Mutating a nanobody against an AraC family ligand binding domain

The target was an AraC family ligand binding domain-containing protein from Bacillota: MEDAYVLQLRNRNFSDFYLCFCGYAKCEPLHNFGPAVRPNYLIHLILEGKGKYIVDNNRYELEAGQGFLIEPEIQTFYEADKENPWTYLWIGFAGTRAKEYLEEIGLGNGRKTFCCSHLPELKLMLVNILKRNTYSLENEFLRQSFLYSLVP

The starting nanobody, numbered sequentially along its chain: QVQLVESGGGLVQAGGSLRLSCAASGYTFSIYFVGWFRQAPGKEREGVAAMSTSNGLTLYADSVKGRFTISRDKGKNTVYLQMDSLKPEDTATYYCAADYLDSSGEFRVQWGQGTQVTVSS

Modelled complex:
């Protein structure tokens, strides 16, 4: 169980690189997801606490300031720590250039975890985006701006 | 406060080129993303191209890929849309837009007033 804020999106004006959904959650101890596969990319950014991430028979123990990548059609599992469960945000995205952009920042093809130095700024942008749950050109533009801010 | 002024529109023959400019003034250092939109008569406004100001990554609508190029002059607060191989269906009013962080900590979008592009067959 998690205490969460979630934005789900429909319809995309651009095929290159677009936001599918995003959210923010403070997880309960041992909150987990998977094993599962997804049709989209998904990045989790850890704001507080810790947990574990399992992909390709590798186990990663992660904490605040780090993030992890879930790639399409690859089975993954993740779980919040029992004593210090993580609070994270997540960004689901897709597009024909998504893989290329991830590779430009050194993610994918074996690298599944990373450190994020601009996490407070990204949190601010996400909170703003979560407030805006209706369709408008302004909201879509802001969502694209947020997504492109993931690439330093 | 951010102000955006477009220029460079006009009448051009199919297959021709135009370059649109978007000049930004005011508190431009808080701009994160700049884009071009267009609206043809009887149609909804749609995104054409956009660029992140921090990393320069670009975004294009499928209908303009390979024909339009968004770019930025770092020495000026000006963003350009180079439009090549123009088609009659590119006829529209073109608008510049930018997001910015206002003094209350909210992200906002500022729009320009638009410039007309007409492509004759």
């Amino acid at each position: 169980m998690e205490d969460a804020y979630v934005l789900q999106l429909r319809n995309r004006n651009f095929s290159d690189f677009y936001l599918c959904f995003c959210g923010y959650a403070k997880c309960e101890p041992l909150h987990n997801f998977g094993p599962a596969v997804r049709p989209n990319y998904l990045i989790h950014l850890i704001l507080e606490g810790k947990g574990k991430y399992i992909v390709d028979n590798n186990r990663y123990e992660l904490e605040a300031g780090q993030g992890f990548l879930i790639e399409p059609e690859i089975q993954t599992f993740y779980e919040a720590d029992k004593e210090n469960p993580w609070t994270y945000l997540w960004i689901g995205f897709a597009g024909t250039r998504a893989k290329e952009y991830l590779e430009e920042i050194g993610l994918g093809n074996g690298r599944k975890t990373f450190c994020c130095s601009h996490l407070p700024e990204l949190k601010l942008m996400l909170v703003n985006i979560l407030k805006r749950n209706t369709y408008s050109l302004e909201n879509e533009f802001l969502r694209q701006s947020f997504l492109y801010s993931l690439v330093p | 406060q951010v102000q955006l002024v477009e220029s460079g529109g006009g009448l051009v023959q199919a297959g021709g080129s135009l370059r649109l400019s978007c000049a930004a003034s005011g508190y431009t250092f808080s701009i994160y993303f700049v884009g071009w939109f267009r609206q043809a008569p009887g149609k909804e406004r749609e995104g054409v191209a956009a660029m992140s100001t921090s990393n320069g990554l670009t975004l294009y609508a499928d209908s303009v890929k390979g024909r339009f190029t968004i770019s930025r002059d770092k020495g000026k607060n000006t963003v350009y849309l180079q439009m090549d191989s123009l088609k009659p269906e590119d006829t529209a009013t073109y608008y510049c837009a930018a997001d910015y962080l206002d003094s209350s900590g909210e992200f906002r979008v500022q729009w320009g007033q638009g410039t007309q592009v007409t492509v004759s067959s």

Every structure and effect reported here was predicted by a computer model rather than measured.

1. The starting nanobody, the first template, received p.Phe33Gln, p.Ala97Tyr, p.Ala98Ile and p.Val109Tyr. Phe33 (CDR1) had rested against target Phe141, Gln144, Ser145 and Tyr148. In CDR3, both alanines had grazed target Phe141, and Val109 had met Glu138, Phe141 and Leu142. By the model, this mutant was far less likely to bind. It could not be placed reliably, perhaps because three larger side chains crowded Phe141.

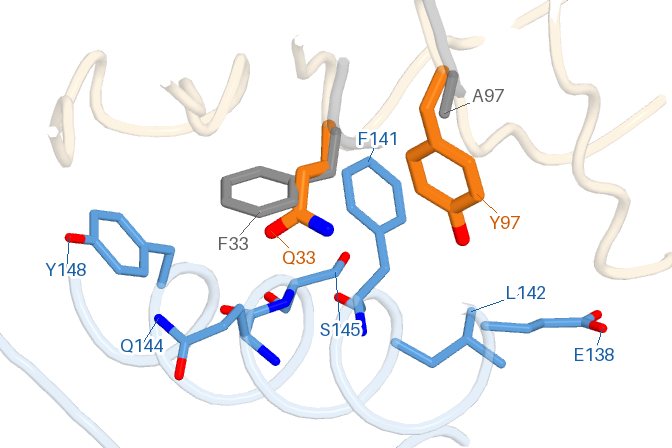
Mutations p.Phe33Gln and p.Ala97Tyr, overlaid on the template's pose near target Phe141 and Tyr148, with old side chains gray, new ones orange and target residues blue. Here and below, any dashes link polar atoms that lie close in one sampled model; the text counts only contacts that most of the models share.

2. This mutant combined p.Leu59Asp, p.Ala98Val and p.Val109Ala. Leu59 (CDR2) had touched target Phe14, Gln144 and Tyr148, while Ala98 and Val109 lay by Phe141. Predicted binding became far less likely. No dependable pose emerged; burying a charge among aromatic rings may have contributed.

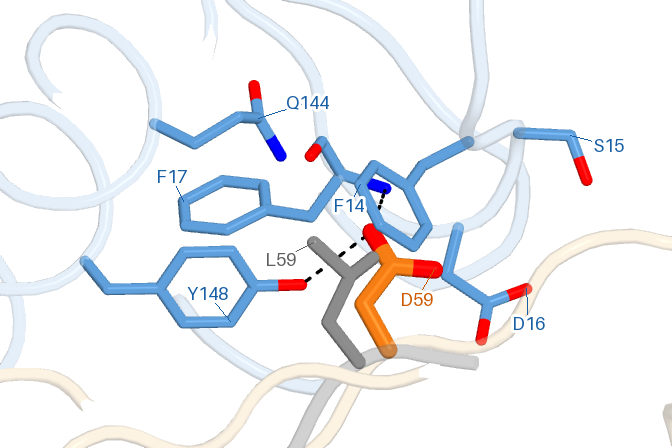
Mutation p.Leu59Asp near target Phe14, Gln144 and Tyr148.

3. CDR2 received p.Ser52Tyr, p.Thr58Met and p.Leu59His. Ser52 had brushed target Tyr148, Thr58's backbone had hydrogen-bonded to Tyr101 and Tyr148, and Leu59 had adjoined Phe14, Gln144 and Tyr148. The model judged binding much less likely. With the pose uncertain, no contacts explained the loss.

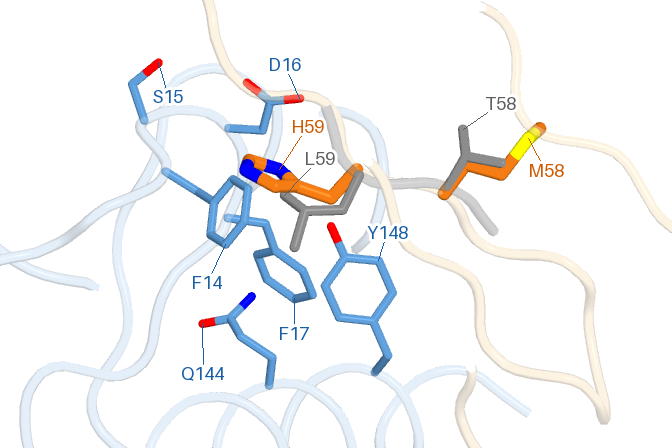
Mutations p.Leu59His and p.Thr58Met, overlaid on the template's pose near target Phe14 and Tyr148.

4. The single mutation p.Gly35Thr replaced a CDR1 glycine that just reached target Phe141. The mutant was far less likely to bind, by the model. Its placement was unreliable, suggesting that the glycine had left space needed by Phe141 or by the nanobody's own fold.

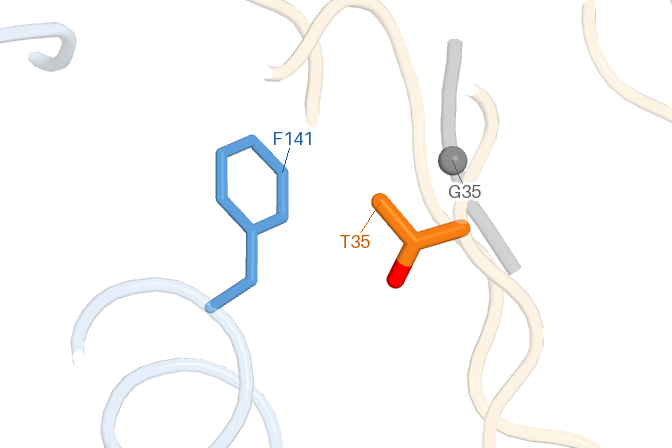
Mutation p.Gly35Thr near target Phe141.

5. In CDR3, p.Gly105Asp replaced a glycine that skimmed target Asn128. Binding became more likely in the model, and this mutant became the template. Asp105 packed against target Leu124 and made a backbone hydrogen bond to Asn128. Anchoring the loop probably outweighed two lost CDR2 contacts with target Tyr148 and Gln144.

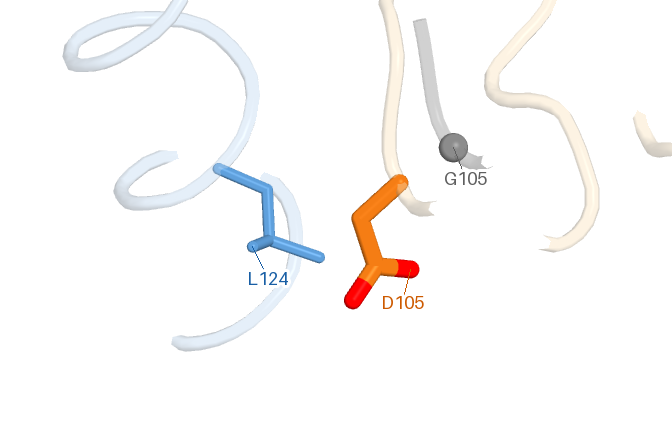
Mutation p.Gly105Asp near target Leu124.

6. The next mutant carried p.Asn55Ser, p.Asp99Trp, p.Glu106Asp and p.Val109Ile. Asn55 (CDR2) had hydrogen-bonded to the target backbone at Tyr148 and Val151. In CDR3, Asp99 had touched target Phe141 and Leu142 and bonded to Ser145, Glu106 had paired with Lys131, and Val109 had met Glu138, Phe141 and Leu142. The predicted chance of binding fell sharply. No trustworthy pose remained; tryptophan's bulk and the two shortened polar side chains were all plausible causes.

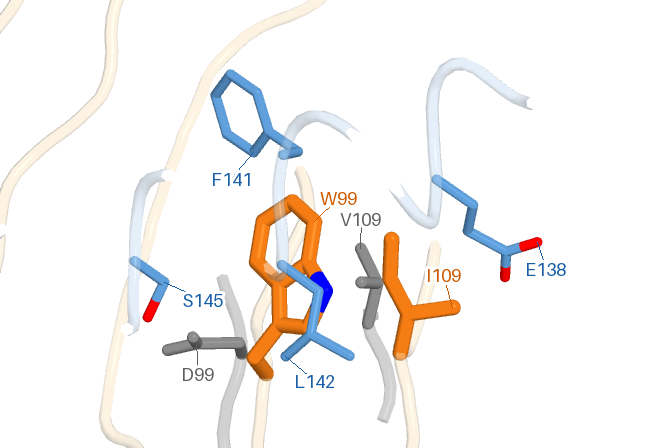
Mutations p.Asp99Trp and p.Val109Ile near target Phe141 and Leu142.

7. Here p.Phe33Ala, p.Ser52Ile, p.Leu59Tyr and p.Asp99Leu came together. On the target, Phe33 had covered Phe141, Gln144, Ser145 and Tyr148, Ser52 had grazed Tyr148, Leu59 had touched Phe14 and Tyr148, and Asp99 had contacted Phe141, Leu142 and Ser145. The model found this mutant more likely to bind, making it the template. Ala33 kept only Phe141, but Ile52 packed against Ser145 and Tyr148, and Tyr59 added Gln144. Leu99 met Phe141 and Leu142 without bringing a charge. Binder Asp62 also gained contacts with target Asn13, Phe14 and Ser15. Better hydrophobic matching may have helped, though no mutation was isolated.

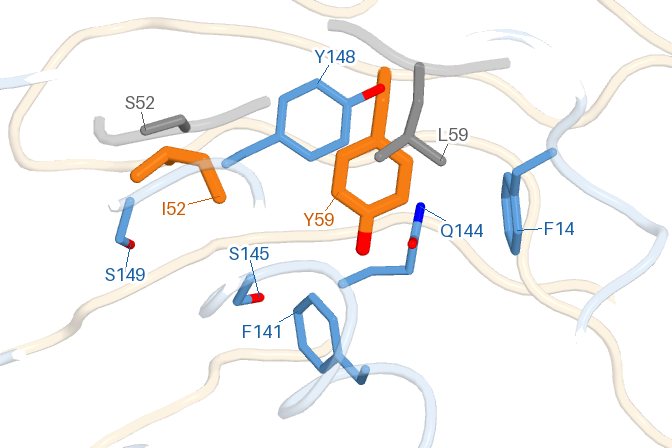
Mutations p.Leu59Tyr and p.Ser52Ile near target Phe14, Ser145 and Tyr148.

8. With p.Gly35Lys, the glycine at the edge of target Phe141 changed again. This mutant was less likely to bind, by the model. Lys35 and binder Ala97 packed against Phe141, but framework Phe37 lost that contact, and binder Leu57 left target Tyr101. The added side chain seemed to displace existing packing.

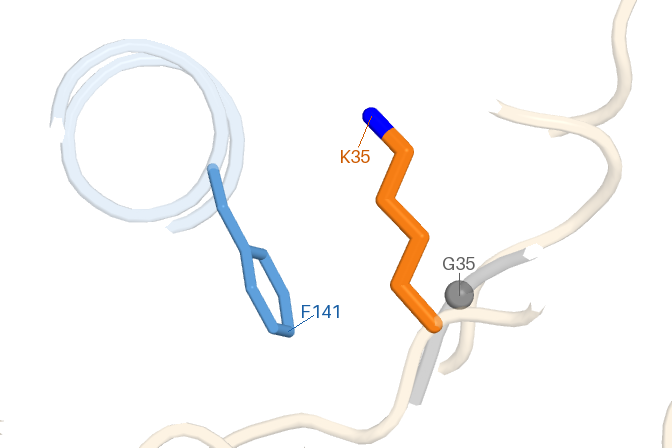
Mutation p.Gly35Lys near target Phe141.

9. Mutation p.Leu99Phe enlarged the residue lying against target Phe141 and Leu142. The modelled likelihood of binding dropped. Phe99 found no new partners, while binder Asp105 lost its bond to target Asn128 and binder Trp111 its packing on Glu138. The rigid ring may have shifted CDR3.

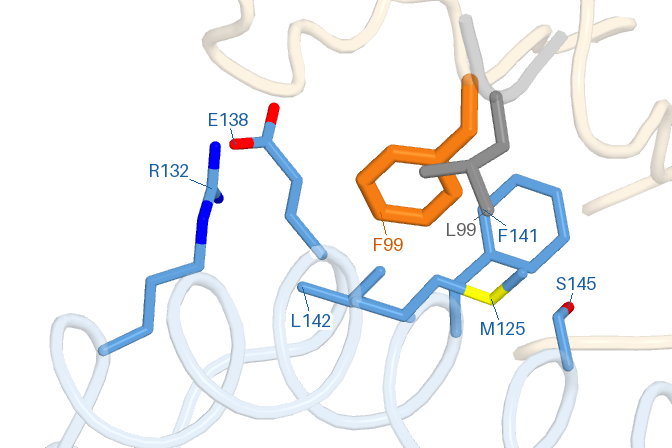
Mutation p.Leu99Phe near target Phe141 and Leu142.

10. This mutant combined p.Tyr32Lys, p.Phe107Tyr and p.Arg108Lys. Tyr32 (CDR1) had leaned on target Glu121. Phe107 (CDR3) had packed against target Leu124, Met125, Asn128 and Leu142, its backbone bonding to Asn128 and Arg132; Arg108 had no stable partner. Binding was predicted to be more likely, and all three were carried forward. Lys32 formed a salt bridge with Glu121, Tyr107 kept its predecessor's contacts, and Lys108 stayed free. The charge pair was a plausible explanation, although never tested alone.

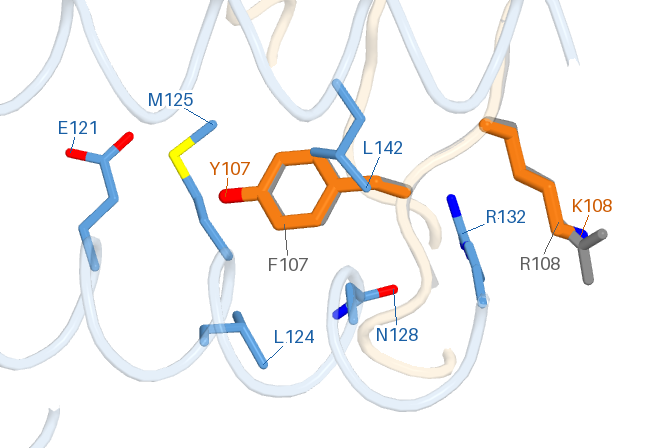
Mutations p.Phe107Tyr and p.Arg108Lys near target Leu124, Met125 and Asn128.

11. Next came p.Ile52Gln, p.Leu99Tyr and p.Tyr107Thr. Ile52 had touched target Ser145 and Tyr148, Leu99 had met Phe141 and Leu142, and Tyr107 had spanned Leu124 to Leu142. By the model, binding was less likely. Gln52 hydrogen-bonded to target Ser145 and Ser149, and Tyr99 added Met125 and Ser145, but Thr107 lost Leu124, Met125 and both backbone bonds. New polar contacts apparently did not compensate.

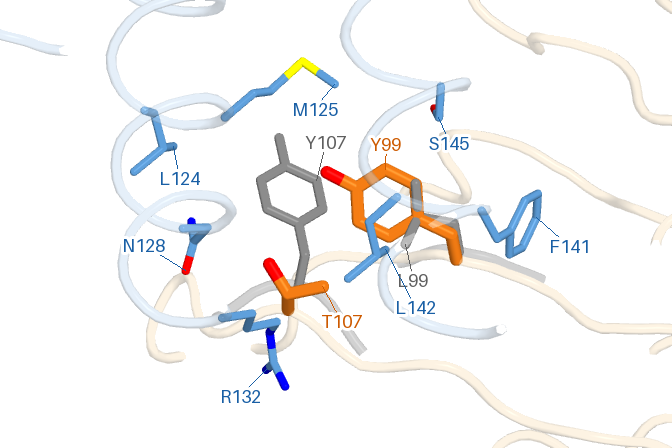
Mutations p.Tyr107Thr and p.Leu99Tyr near target Met125, Asn128 and Leu142.

12. Mutation p.Ala33Gly removed a methyl group resting on target Phe141. The mutant was about as likely to bind, by the model, so the template stayed. Gly33 scarcely reached Phe141, suggesting that the methyl had contributed little.

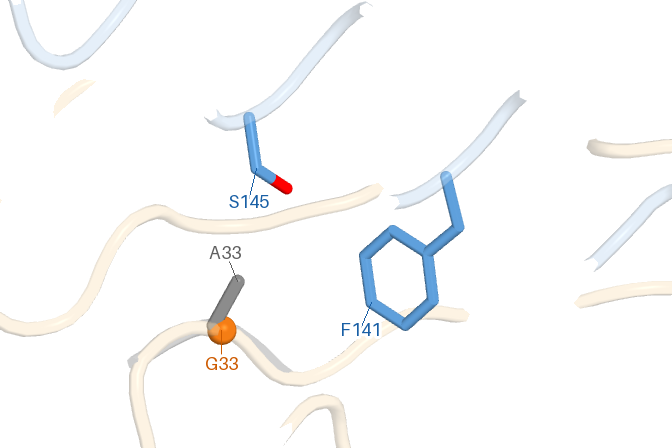
Mutation p.Ala33Gly near target Phe141 and Ser145.

13. This mutant carried p.Ala50Tyr, p.Leu99Tyr, p.Tyr107Ser and p.Val109Phe. Ala50 (CDR2) had grazed target Phe141, which Leu99 and Val109 packed against, and Tyr107 had covered Leu124, Met125, Asn128 and Leu142. The model rated binding far less likely. Tyr50 reached target Phe14 and Phe109 added Leu142, but Ser107 retained only Asn128. Three new rings may have crowded Phe141 while the Leu124 patch lost cover.

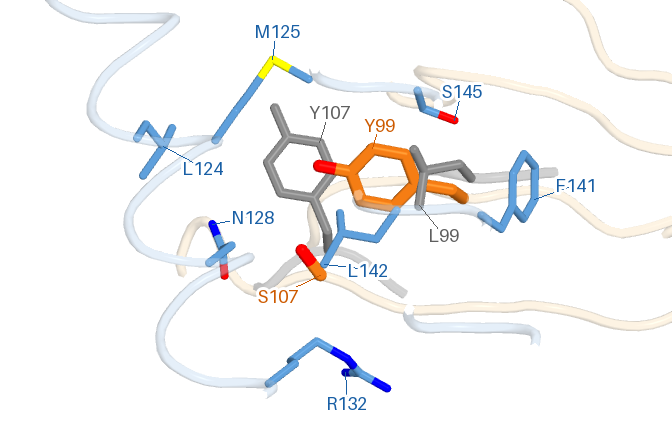
Mutations p.Tyr107Ser and p.Leu99Tyr near target Asn128, Phe141 and Leu142.

14. Mutations p.Ala33Ser, p.Gly35Ala, p.Asn55Leu and p.Asp105Phe were combined. Ala33 and Gly35 had bordered target Phe141, Asn55 had bonded to the backbone of Tyr148 and Val151, and Asp105 had contacted Leu124 and Asn128. Binding became much less likely in the model. Ser33 bonded to target Ser145 and Ala35 packed on Phe141, but Leu55 touched only Pro152 and Phe105 only Leu124. Losing hydrogen bonds in both CDR2 and CDR3 probably contributed.

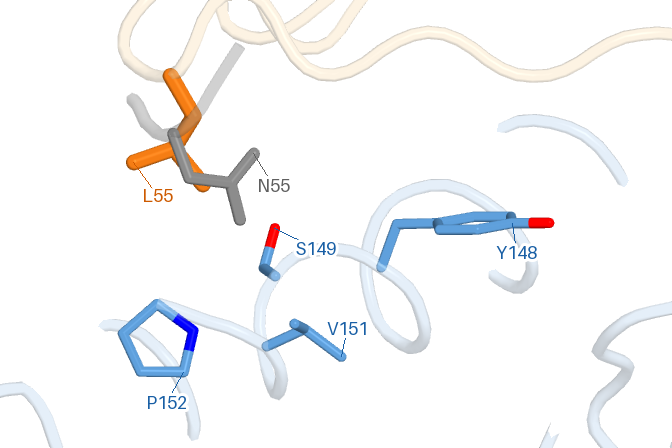
Mutation p.Asn55Leu near target Tyr148, Val151 and Pro152.

15. The template received p.Thr58Ala, p.Tyr59Phe and p.Asp105Glu. Thr58 had skimmed target Tyr101 and Tyr148, Tyr59 had packed against Phe14, Gln144 and Tyr148, and Asp105 had engaged Leu124 and Asn128. The predicted chance of binding hardly moved, and the template was kept. All these contacts persisted, suggesting that neither hydroxyl nor the acid's exact length mattered much.

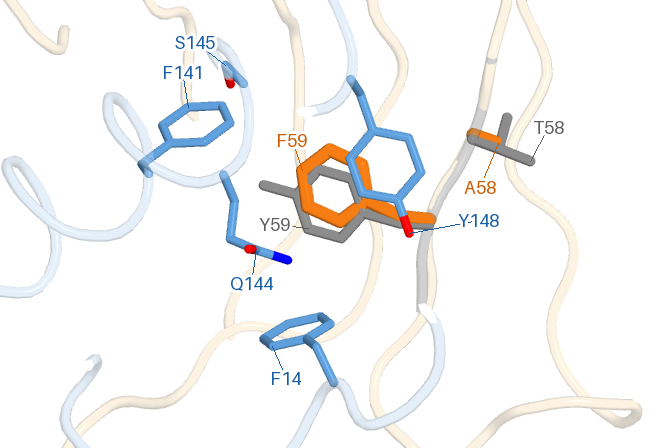
Mutations p.Tyr59Phe and p.Thr58Ala near target Phe14 and Tyr148.

16. This mutant combined p.Gly35Asn, p.Leu57Tyr, p.Thr58Lys and p.Val109Ile. Gly35 had grazed target Phe141, Leu57 (CDR2) had nestled against Tyr101, Tyr148 and Val151 with Thr58 alongside, and Val109 had touched Glu138 and Phe141. It was far less likely to bind, by the model. Tyr57 added a hydrogen bond to target Glu104, Lys58 lost contact, Ile109 kept its partners and Asn35 pressed on Phe141. These contacts explained little, though filling position 35 had been unfavorable before.

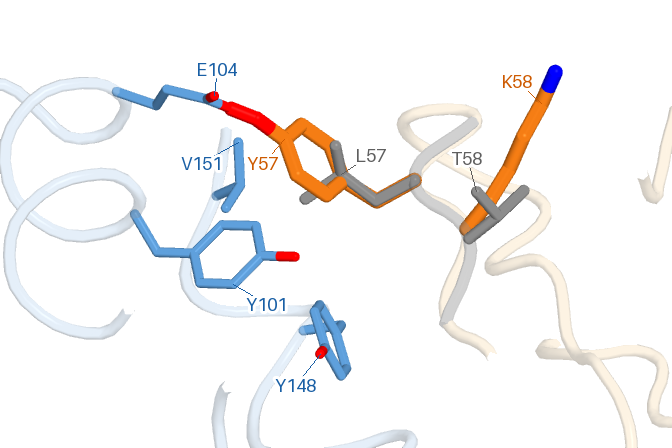
Mutations p.Leu57Tyr and p.Thr58Lys near target Tyr101, Glu104 and Tyr148.

17. Mutations p.Lys32Ser, p.Leu57Phe, p.Tyr59Arg and p.Leu101Ile came together. On the target, Lys32 had paired with Glu121, Leu57 had touched Tyr101, Tyr148 and Val151, Tyr59 had met Phe14, Gln144 and Tyr148, and binder Leu101 (CDR3) had rested on Leu124. The model made binding far less likely. Ile101 kept Leu124, but Ser32 offered only a hydrogen bond and Phe57 lost Tyr101. Arg59 turned toward Tyr101 and Tyr148, and binder Asp62 left target Asn13 to Ser15 for Arg97. Releasing the target's Phe14 loop probably contributed.

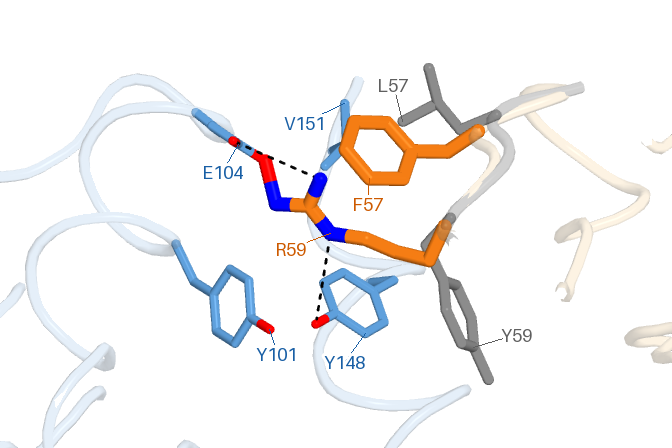
Mutations p.Tyr59Arg and p.Leu57Phe near target Tyr101 and Tyr148, with the template overlaid on the new pose.

The best design was mutant 10, which accumulated the mutations of mutants 5, 7 and 10. By the model, it was far more likely to bind than the starting nanobody, and its interface was confidently predicted: QVQLVESGGGLVQAGGSLRLSCAASGYTFSIKAVGWFRQAPGKEREGVAAMITSNGLTYYADSVKGRFTISRDKGKNTVYLQMDSLKPEDTATYYCAALYLDSSDEYKVQWGQGTQVTVSS

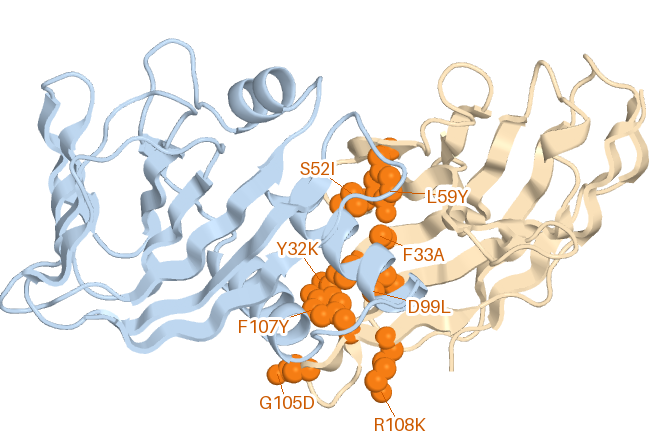
The final complex, with the target pale blue, the binder pale orange and side chains that differ from the start as orange spheres.

The predictions favored snug hydrophobic cover of the target's helices. Target Leu137, Phe141 and Leu142 were served by binder Phe37, Leu99, Val109 and Trp111, with alanine or glycine at 33 and glycine at 35. Target Tyr148 suited aliphatic residues at 52 and 57 and an aromatic ring at 59, which also reached Phe14. The patch at target Leu124, Met125 and Asn128 suited Leu101, an acidic residue at 105 and an aromatic one at 107.

Around these patches, the favored design paired binder Lys32 with target Glu121 and Lys65 with Asp16, while Asn55 and Asp62 bonded to the target backbone. The predictions argued most directly against a side chain at 35 or a ring at 99. Less certainly, because other mutations accompanied them, they disfavored charge at 59, small polar residues at 107 and replacement of Asn55.